# A Nanobody Against an Acidic Surface of a Prevent-Host-Death Protein

A surface crowded with carboxylates is difficult to bind. Each acidic group is well solvated, and a partner that covers it must make up for the water it displaces. The target here, a prevent-host-death family protein from Bifidobacterium, posed this problem on helices and adjoining loops where aspartates and glutamates lay among a few hydrophobic side chains.

Target sequence: MTIFQASDLAAKRTEVLQAARDGKAVIRDPQGQGLVMLPENRLQNLEQYNQWSLHLERLRRIIASGRRPSIAELGELAWLRVFDNEDLESFCEDLSDQLIACSADEDYSQLEQMIKEWKVTAGQLEDPLRKRILLHNGVDPDDFDDAKPFMEQDNVQ

Starting nanobody (VHH) sequence: DVQLVESGGGLVQPGGSLRLSCAASGFTSSDYTMGWFRQAPGKEREFIGAINKDGGTTYYAVSEKGRFTISRDNSKNTLYLQMNSLRPEDTAVYYCAASSGKSIPYLIRSPDYWGQGTLVTVSS

This is the structural model for those sequences.
């Protein structure tokens, strides 16, 4: 592994950029600290893995408790509110499989596609608070999660 | 051998009601997510609603505004669609679909099994 000095950013610019394209360029600043230049997509992949791994762990804890997650617990995943816990378990299985595969392949496009497909499906479904089967027997607030789908509150991407 | 057979279609006047049945054979229905789709003349097949494997949760397409109710009777391996306040635009071939061990998105996008369909005509 070649470690560049700060002066190499000017004197060896082409070599530093090529090292970054090949994976990472390690640069020692004037204080002796290591800095890293790497392809933007590689950093984005590492960030996706970290965020989705935390989402996965948190979702699994909530589902294991046997209750429905609230909007606050879902946070930026509030669009998952339309699904019951059985289908949320399926989402966690899909997410787990994609994290393993995408980490091994260093390509997160399939994870992004899986998330998109779940979001599209969520947009096609009514809010669970509007269960049609129970209309003839009255609607019990305890049969519905009070949280609204996250997707109804955001700009559609 | 998995088979899904719809029945109960026919001619009904606007404002009327109709109950469709889908008899399943060759599998235990509690292992399957099941749902209803329809295809009107000249249109794409569209999702109506689904029921999960344990029968505790029903999902409806956002376009359905409370006129349709899905249920299942696992002792009879049968899925039902109750349609009320029918309109001429509800005229379509109605299909039953099923997917084994799969999530709701899978059923909606690519069901494992389809029935032959039953025609519902809403006309004066």
């Amino acid at each position: 592994m070649t470690i560049f000095q700060a002066s190499d950013l000017a004197a060896k610019r082409t070599e530093v950029l090529q090292a970054a394209r090949d994976g990472k360029a390690v640069i020692r600043d004037p204080q002796g600290q290591g800095l890293v230049m790497l392809p933007e997509n590689r950093l984005q992949n590492l960030e996706q893995y970290n965020q989705w791994s935390l989402h996965l762990e948190r979702l699994r804890r909530i589902i294991a408790s046997g209750r429905r997650p609230s909007i606050a617990e879902l946070g930026e995943l509030a669009w998952l509110r339309v699904f019951d816990n059985e289908d949320l378990e399926s989402f966690c299985e899909d997410l787990s499989d994609q994290l393993i595969a995408c980490s091994a392949d260093e390509d997160y496009s399939q994870l992004e596609q899986m998330i998109k497909e779940w979001k599209v499906t969520a947009g096609q479904l009514e809010d669970p608070l509007r269960k049609r089967i129970l209309l003839h027997n009255g609607v019990d607030p305890d049969d519905f999660d009070d949280a609204k789908p996250f997707m109804e509150q955001d700009n559609v991407q | 051998d998995v088979q899904l057979v719809e029945s109960g279609g026919g001619l009904v006047q606007p404002g009327g009601s109709l109950r469709l049945s889908c008899a399943a054979s060759g599998f235990t229905s509690s292992d399957y997510t099941m749902g209803w789709f329809r295809q009107a003349p000249g249109k794409e097949r569209e999702f109506i609603g689904a029921i999960n494997k344990d029968g505790g949760t029903t999902y409806y397409a956002v376009s359905e505004k409370g006129r349709f109710t899905i249920s299942r009777d696992n002792s009879k391996n049968t899925l039902y669609l109750q349609m009320n306040s029918l309109r001429p635009e509800d005229t379509a071939v109605y299909y039953c679909a099923a997917s084994s061990g799969k999530s709701i998105p899978y059923l909606i996008r690519s069901p494992d099994y389809w029935g032959q369909g039953t025609l519902v005509t809403v006309s004066s």

All structures and binding outcomes below were predicted by computer, not measured. Residues are numbered sequentially along each chain rather than by an antibody convention.

In the starting model, the binder's CDR2 loop faced target Phe83, Asp84, Glu86 and Asp87, while CDR3 met target Glu117, Trp118 and Thr121. The framework lay against target Gln124 through Glu126. Each variant was made by mutating the running best, initially the starting nanobody, and was compared with it.

## CDR2 and the acidic patch

The Y59M mutation replaced binder Tyr59, which rested against target Phe83, Asp87 and Leu125 and hydrogen-bonded to Asp87 and to the side chain and backbone of Asp84. It was predicted to weaken binding greatly and was set aside. No reliable pose emerged, but methionine lacks both the ring and the hydroxyl, so it probably could not reproduce those contacts.

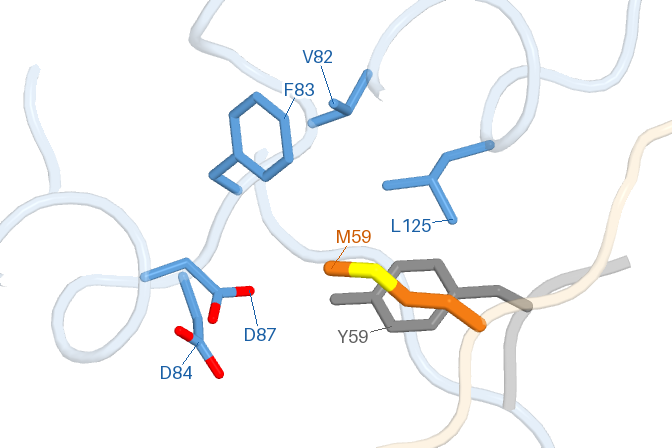
Y59M, with the old side chain in gray, the new one in orange, and target Val82, Phe83, Asp84, Asp87 and Leu125 in blue. Here and below, any dashes link polar atoms that lie close in one sampled model; a bond that most other predictions lack is treated as absent in the text.

Binder Lys53, which only grazed target Glu86, was changed in K53Y. This was computed to be unfavorable, and lysine stayed. The variant could not be placed with confidence. So faint a contact explained little, although a positive charge may have been useful near this acidic patch.

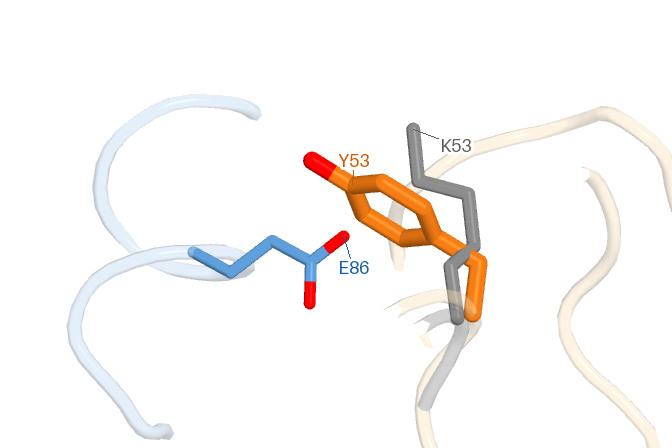
K53Y laid onto the earlier design's pose, beside target Glu86.

## CDR3 and the helical face

S103N+P105F altered binder Ser103, which lay against target Trp118, and binder Pro105, which touched target Trp118 and Thr121. The pair was predicted to improve binding and became the running best. Asn103 met target Asp87 and Ser90, hydrogen-bonding to the latter, while Phe105 spanned target Glu117, Trp118 and Thr121.

Nearby, binder Ile104 gained packing against target Phe83 and Leu125 and a backbone hydrogen bond to Asp87. Binder Asn52 lost its hydrogen bond to target Glu86, and binder Tyr59 its packing against target Asp87. Broader nonpolar coverage plausibly outweighed these losses, but this variant could not separate the mutations.

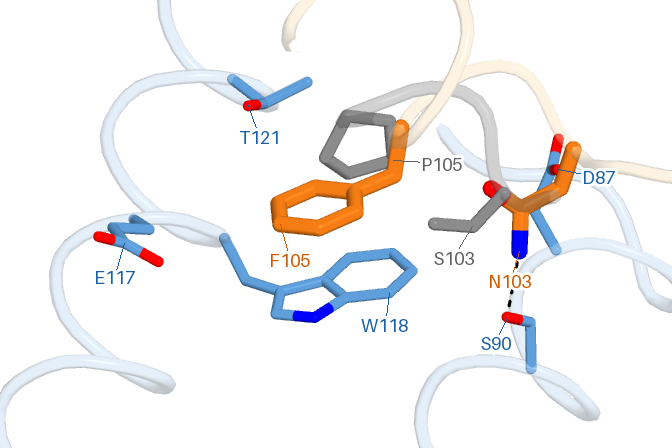
S103N+P105F with target Asp87, Ser90, Glu117, Trp118 and Thr121.

R109E reversed the charge of binder Arg109, which lay along target Glu117 and formed a salt bridge with it. Predicted binding was reduced, so arginine was kept. The new glutamate hydrogen-bonded to target Thr121, apparently a poor exchange for an ion pair on an acidic surface.

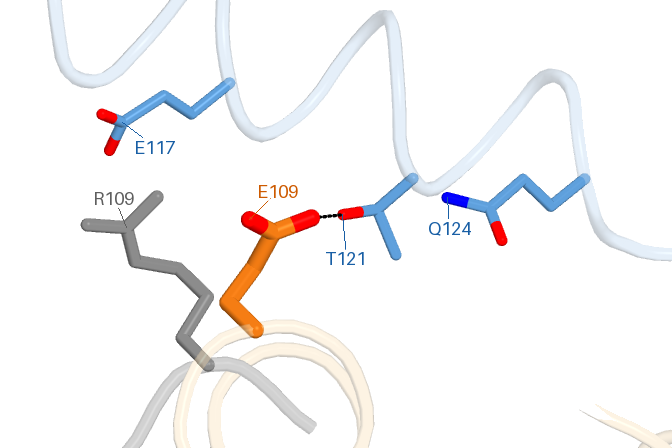
R109E with target Glu117, Thr121 and Gln124.

F105Y added a hydroxyl to binder Phe105, the ring covering target Glu117, Trp118 and Thr121. The mutation was predicted to be tolerated, without clear gain, and phenylalanine remained. Tyrosine preserved that packing and hydrogen-bonded to target Glu117, while binder Ile104 lost contact with target Leu125. The added bond may only have repaid the cost of desolvating its partners.

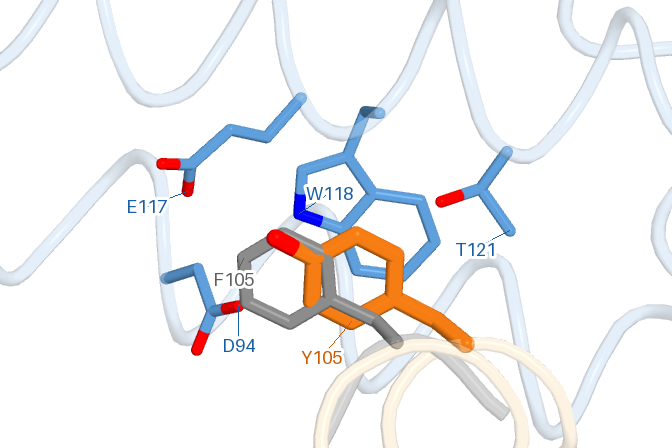
F105Y with target Asp94, Glu117, Trp118 and Thr121.

## Where CDR2 and CDR3 meet

In T57I+I104V, the residues replaced were binder Thr57, which touched and hydrogen-bonded to target Asp84, and binder Ile104, which contacted target Phe83, Asp87 and Leu125. Predicted binding was essentially unchanged, and the running best stood. Ile57 still touched Asp84 but lost the hydrogen bond. Val104 kept the Phe83 contact and the backbone bond to Asp87, and binder Lys53 gained a salt bridge to target Glu86. Gains and losses may have cancelled.

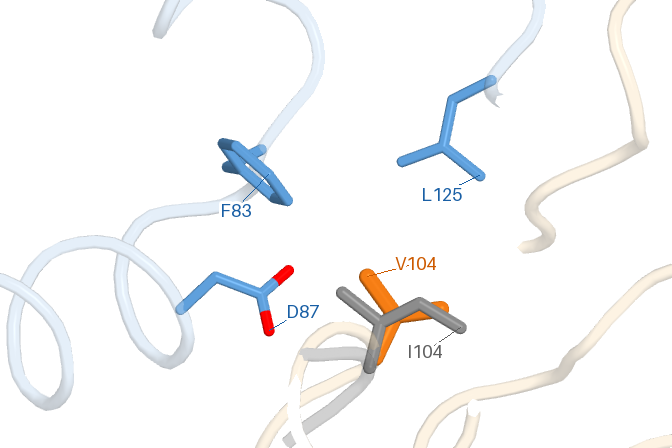
I104V with target Phe83, Asp87 and Leu125.

Y59T+I108L changed binder Tyr59, then contacting target Phe83, Asp84, Asp87 and Leu125, together with binder Ile108, which sat against target Thr121 and Leu125. The combination was computed to be strongly unfavorable and was dropped. It gave no dependable pose. Threonine was probably too short to replace tyrosine, though the reshaped side chain at binder position 108 could also have contributed.

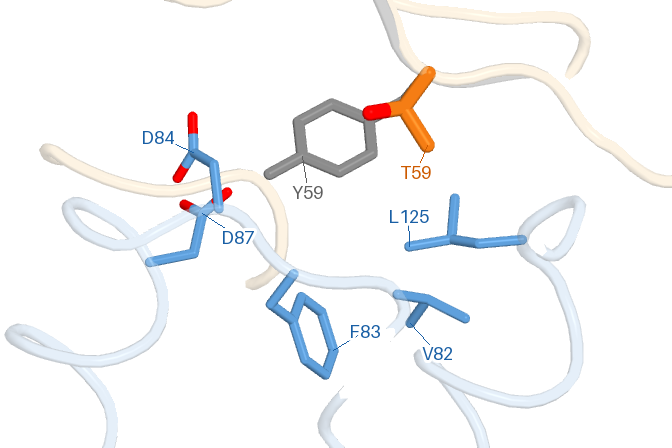
Y59T laid onto the earlier design's pose, with target Val82, Phe83, Asp84, Asp87 and Leu125.

N103I+I104E replaced binder Asn103, which touched target Asp87 and hydrogen-bonded to Ser90, and binder Ile104, which lay against target Phe83, Asp87 and Leu125. It was predicted to impair binding severely and was not carried forward. No trustworthy pose was obtained. A carboxylate between hydrophobic groups and an aspartate would be costly, but the loss of the asparagine's hydrogen bond could not be excluded as a cause.

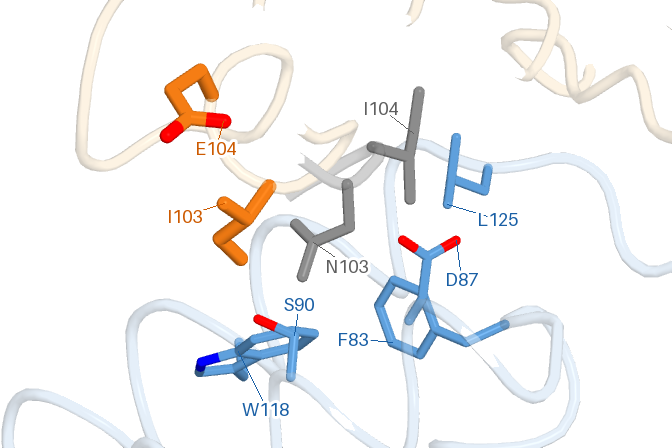
N103I+I104E laid onto the earlier design's pose, with target Phe83, Asp87, Ser90, Trp118 and Leu125.

## Around target Glu117 and Thr121

R109H put an imidazole in place of binder Arg109, the salt-bridge partner of target Glu117. This was predicted to weaken binding, and arginine stayed. In a shifted pose, histidine hydrogen-bonded to target Thr121, binder Tyr59 gained packing against target Asp87, and binder Ile104 and Ile108 both left target Leu125. Shorter and mostly neutral, histidine presumably could not sustain the ion pair.

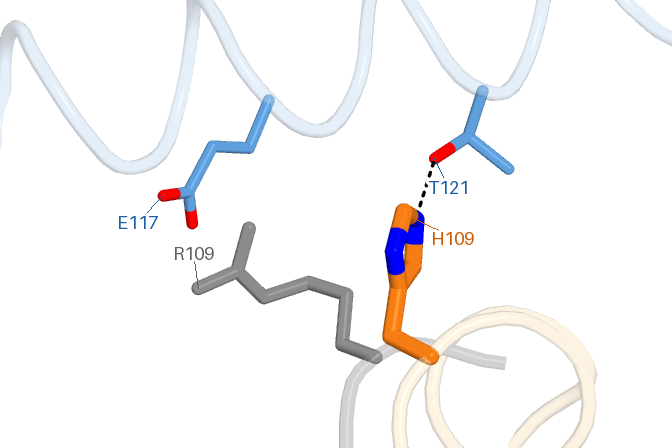
R109H with target Glu117 and Thr121.

F105A removed the ring with which binder Phe105 covered target Glu117, Trp118 and Thr121. Predicted binding was reduced, leaving the running best in place. Alanine still touched Trp118 and Thr121 but not Glu117. As the pose moved, binder Tyr59 settled against target Asp87 and binder Ile104 parted from target Leu125. A methyl group probably covered too little of the helix.

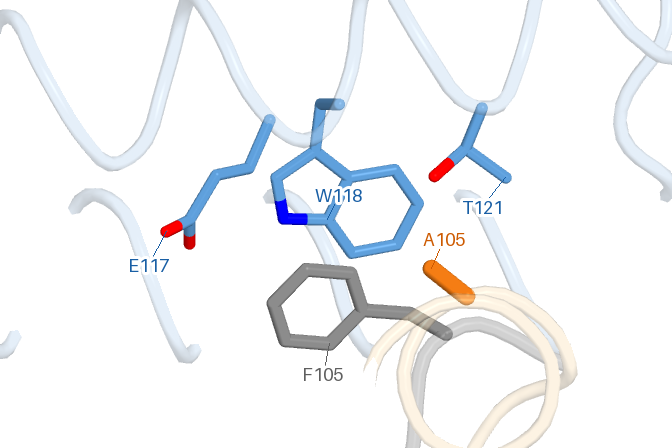
F105A with target Glu117, Trp118 and Thr121.

With R109I, a branched hydrocarbon replaced binder Arg109, which both packed and paired with target Glu117. The mutation was predicted to be damaging and was not kept. Isoleucine only brushed target Glu117 and Thr121, and the pose shifted with the same neighboring changes as in F105A. Acidic, polar and nonpolar replacements had all lost the salt bridge, suggesting that arginine's charge and reach mattered.

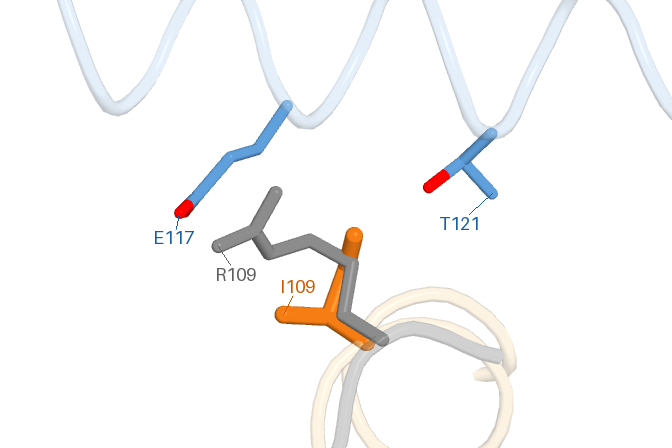
R109I with target Glu117 and Thr121, the old binder laid onto the new pose.

## Around target Phe83 and Asp87

Y59K introduced a positive charge where binder Tyr59 hydrogen-bonded to target Asp84 and Asp87 and touched Phe83 and Leu125. It was computed to be unfavorable, and tyrosine was retained. The pose shifted, and lysine bonded to the backbone of target Val82 instead of either aspartate. Binder Lys102 gained a salt bridge to target Glu93, but binder Thr57 lost target Asp84, and binder Asn103 no longer packed against target Ser90. Complementary charge apparently could not replace a rigid ring bearing a hydroxyl.

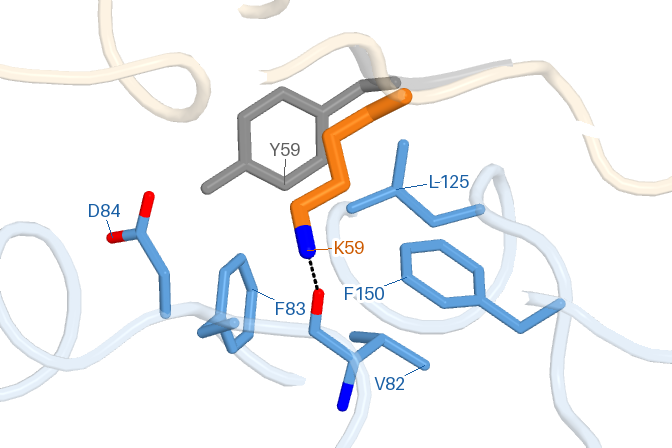
Y59K with target Val82, Phe83, Asp84, Leu125 and Phe150, the old binder laid onto the new pose.

I104V alone trimmed binder Ile104, which contacted target Phe83, Asp87 and Leu125 and bonded to Asp87 through its backbone. It was predicted to strengthen binding and became the running best. Valine kept only the Phe83 and Leu125 contacts. Binder Tyr59 lost its bond to the target Asp84 backbone, and binder Asn103 and Ile108 lost packing against target Ser90 and Leu125, respectively. These losses did not explain the gain. The result did suggest that T57I had offset valine's benefit in the earlier pair.

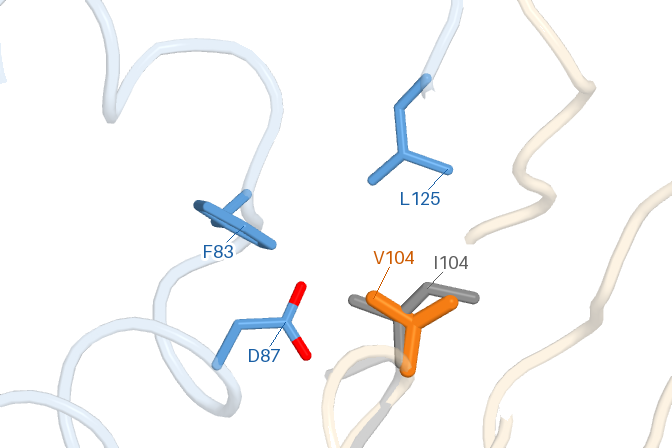
I104V with target Phe83, Asp87 and Leu125.

N103K+V104Y enlarged binder Asn103, which touched target Asp87 and bonded to Ser90, and binder Val104, which sat against target Phe83 and Leu125. Predicted binding was sharply reduced, and neither mutation was adopted. The model found no convincing pose. Tyrosine may have crowded a site suited to a small side chain, although lysine's share remained unknown.

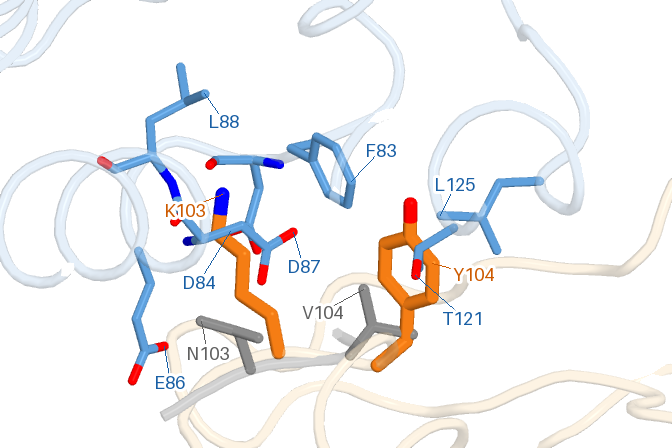
N103K+V104Y laid onto the earlier design's pose, with target residues including Phe83, Asp87 and Leu125.

N103S restored the starting residue in place of binder Asn103, the neighbor of target Asp87 and hydrogen-bond partner of Ser90. This was computed to be favorable and gave a new running best. Serine touched and hydrogen-bonded to target Asp87, binder Val104 gained a backbone bond to the same aspartate, and binder Ile108 again met target Leu125. The smaller residue probably let the loop seat more closely. By inference, P105F had driven the gain in S103N+P105F, although the background had since changed.

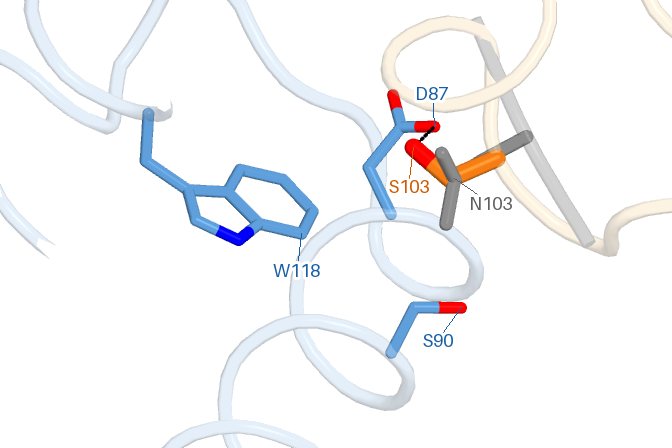
N103S with target Asp87, Ser90 and Trp118, the old binder laid onto the new pose.

## The nonpolar contacts and the acidic rim

F105I substituted an aliphatic side chain for binder Phe105, which lay across target Glu117, Trp118 and Thr121. It was predicted to impair binding, so phenylalanine stayed. The pose moved, and isoleucine, like proline and alanine, reached only Trp118 and Thr121. Hydrophobicity alone seemed insufficient without the span of an aromatic ring.

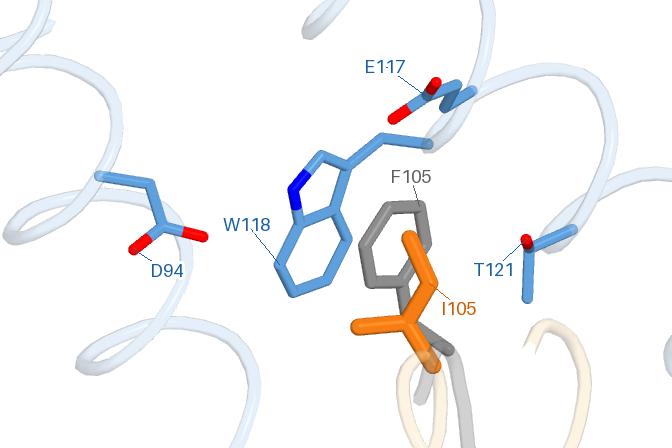
F105I with target Asp94, Glu117, Trp118 and Thr121.

Y59H+I108N changed binder Tyr59, which bonded to target Asp84 and Asp87 and touched Leu125, and binder Ile108, which contacted target Thr121 and Leu125. The pair was predicted to be highly damaging and was discarded. Neither new residue held a stable contact in the shifted pose. Binder Lys53 came against target Glu86, but binder Lys102 lost its salt bridge to target Glu93, and binder Arg109 its packing against target Glu117. Uncovering target Leu125 probably contributed, though neither mutation could be singled out.

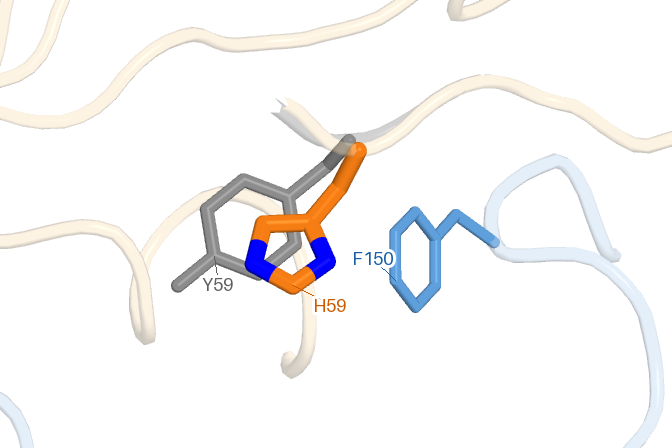
Y59H with target Phe150, the old binder laid onto the new pose.

K102R exchanged binder Lys102, salt-bridged to target Glu89 and Glu93, for another cation. Predicted binding was about the same, and lysine remained. Arginine paired with the same glutamates despite a shift in pose, suggesting that either positive group could serve here.

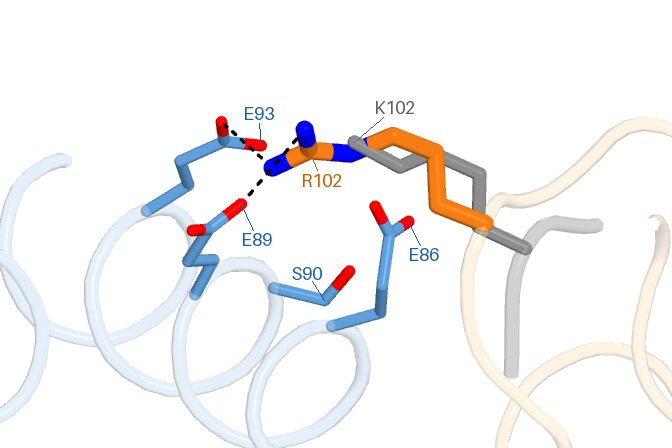
K102R with target Glu86, Glu89, Ser90 and Glu93.

## The whole interface

The best design overall differed from the start by I104V+P105F. Its predicted binding was greatly improved, and its interface was modelled with confidence.

Final sequence: DVQLVESGGGLVQPGGSLRLSCAASGFTSSDYTMGWFRQAPGKEREFIGAINKDGGTTYYAVSEKGRFTISRDNSKNTLYLQMNSLRPEDTAVYYCAASSGKSVFYLIRSPDYWGQGTLVTVSS

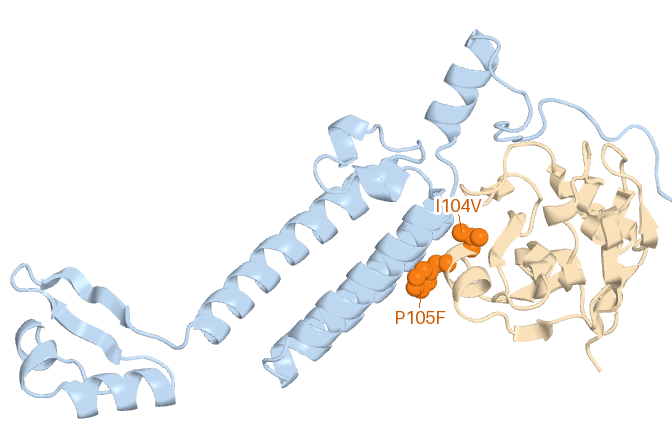
The final complex, with the target in pale blue, the binder in pale orange and the side chains that differ from the start as orange spheres.

The predictions favored a binder that covered the target's hydrophobic residues while supplying partners for nearby carboxylates. In CDR2, this meant Tyr59, reaching target Asp84, Asp87 and Leu125, and probably the hydroxyl of binder Thr57 beside target Asp84. In CDR3, they favored a small polar serine at 103 for target Asp87, a compact valine at 104 for target Phe83, an aromatic ring at 105 over target Glu117, Trp118 and Thr121, and arginine at 109 for target Glu117. Either lysine or arginine at 102 suited target Glu89 and Glu93.

Other modelled contacts were never tested in isolation. Binder Phe47 and Ile108 covered target Leu125, binder Tyr106 hydrogen-bonded to target Asp94, and binder Tyr60 and Val62 paired backbone to backbone with target Glu126 and Gln124, respectively.

The predictions argued against replacing binder Tyr59, Arg109 or, on thinner evidence, Lys53, and against nonaromatic residues at 105. Acidic or bulky residues at 104 and a polar residue at 108 also appeared best avoided, although that evidence came only from paired mutations.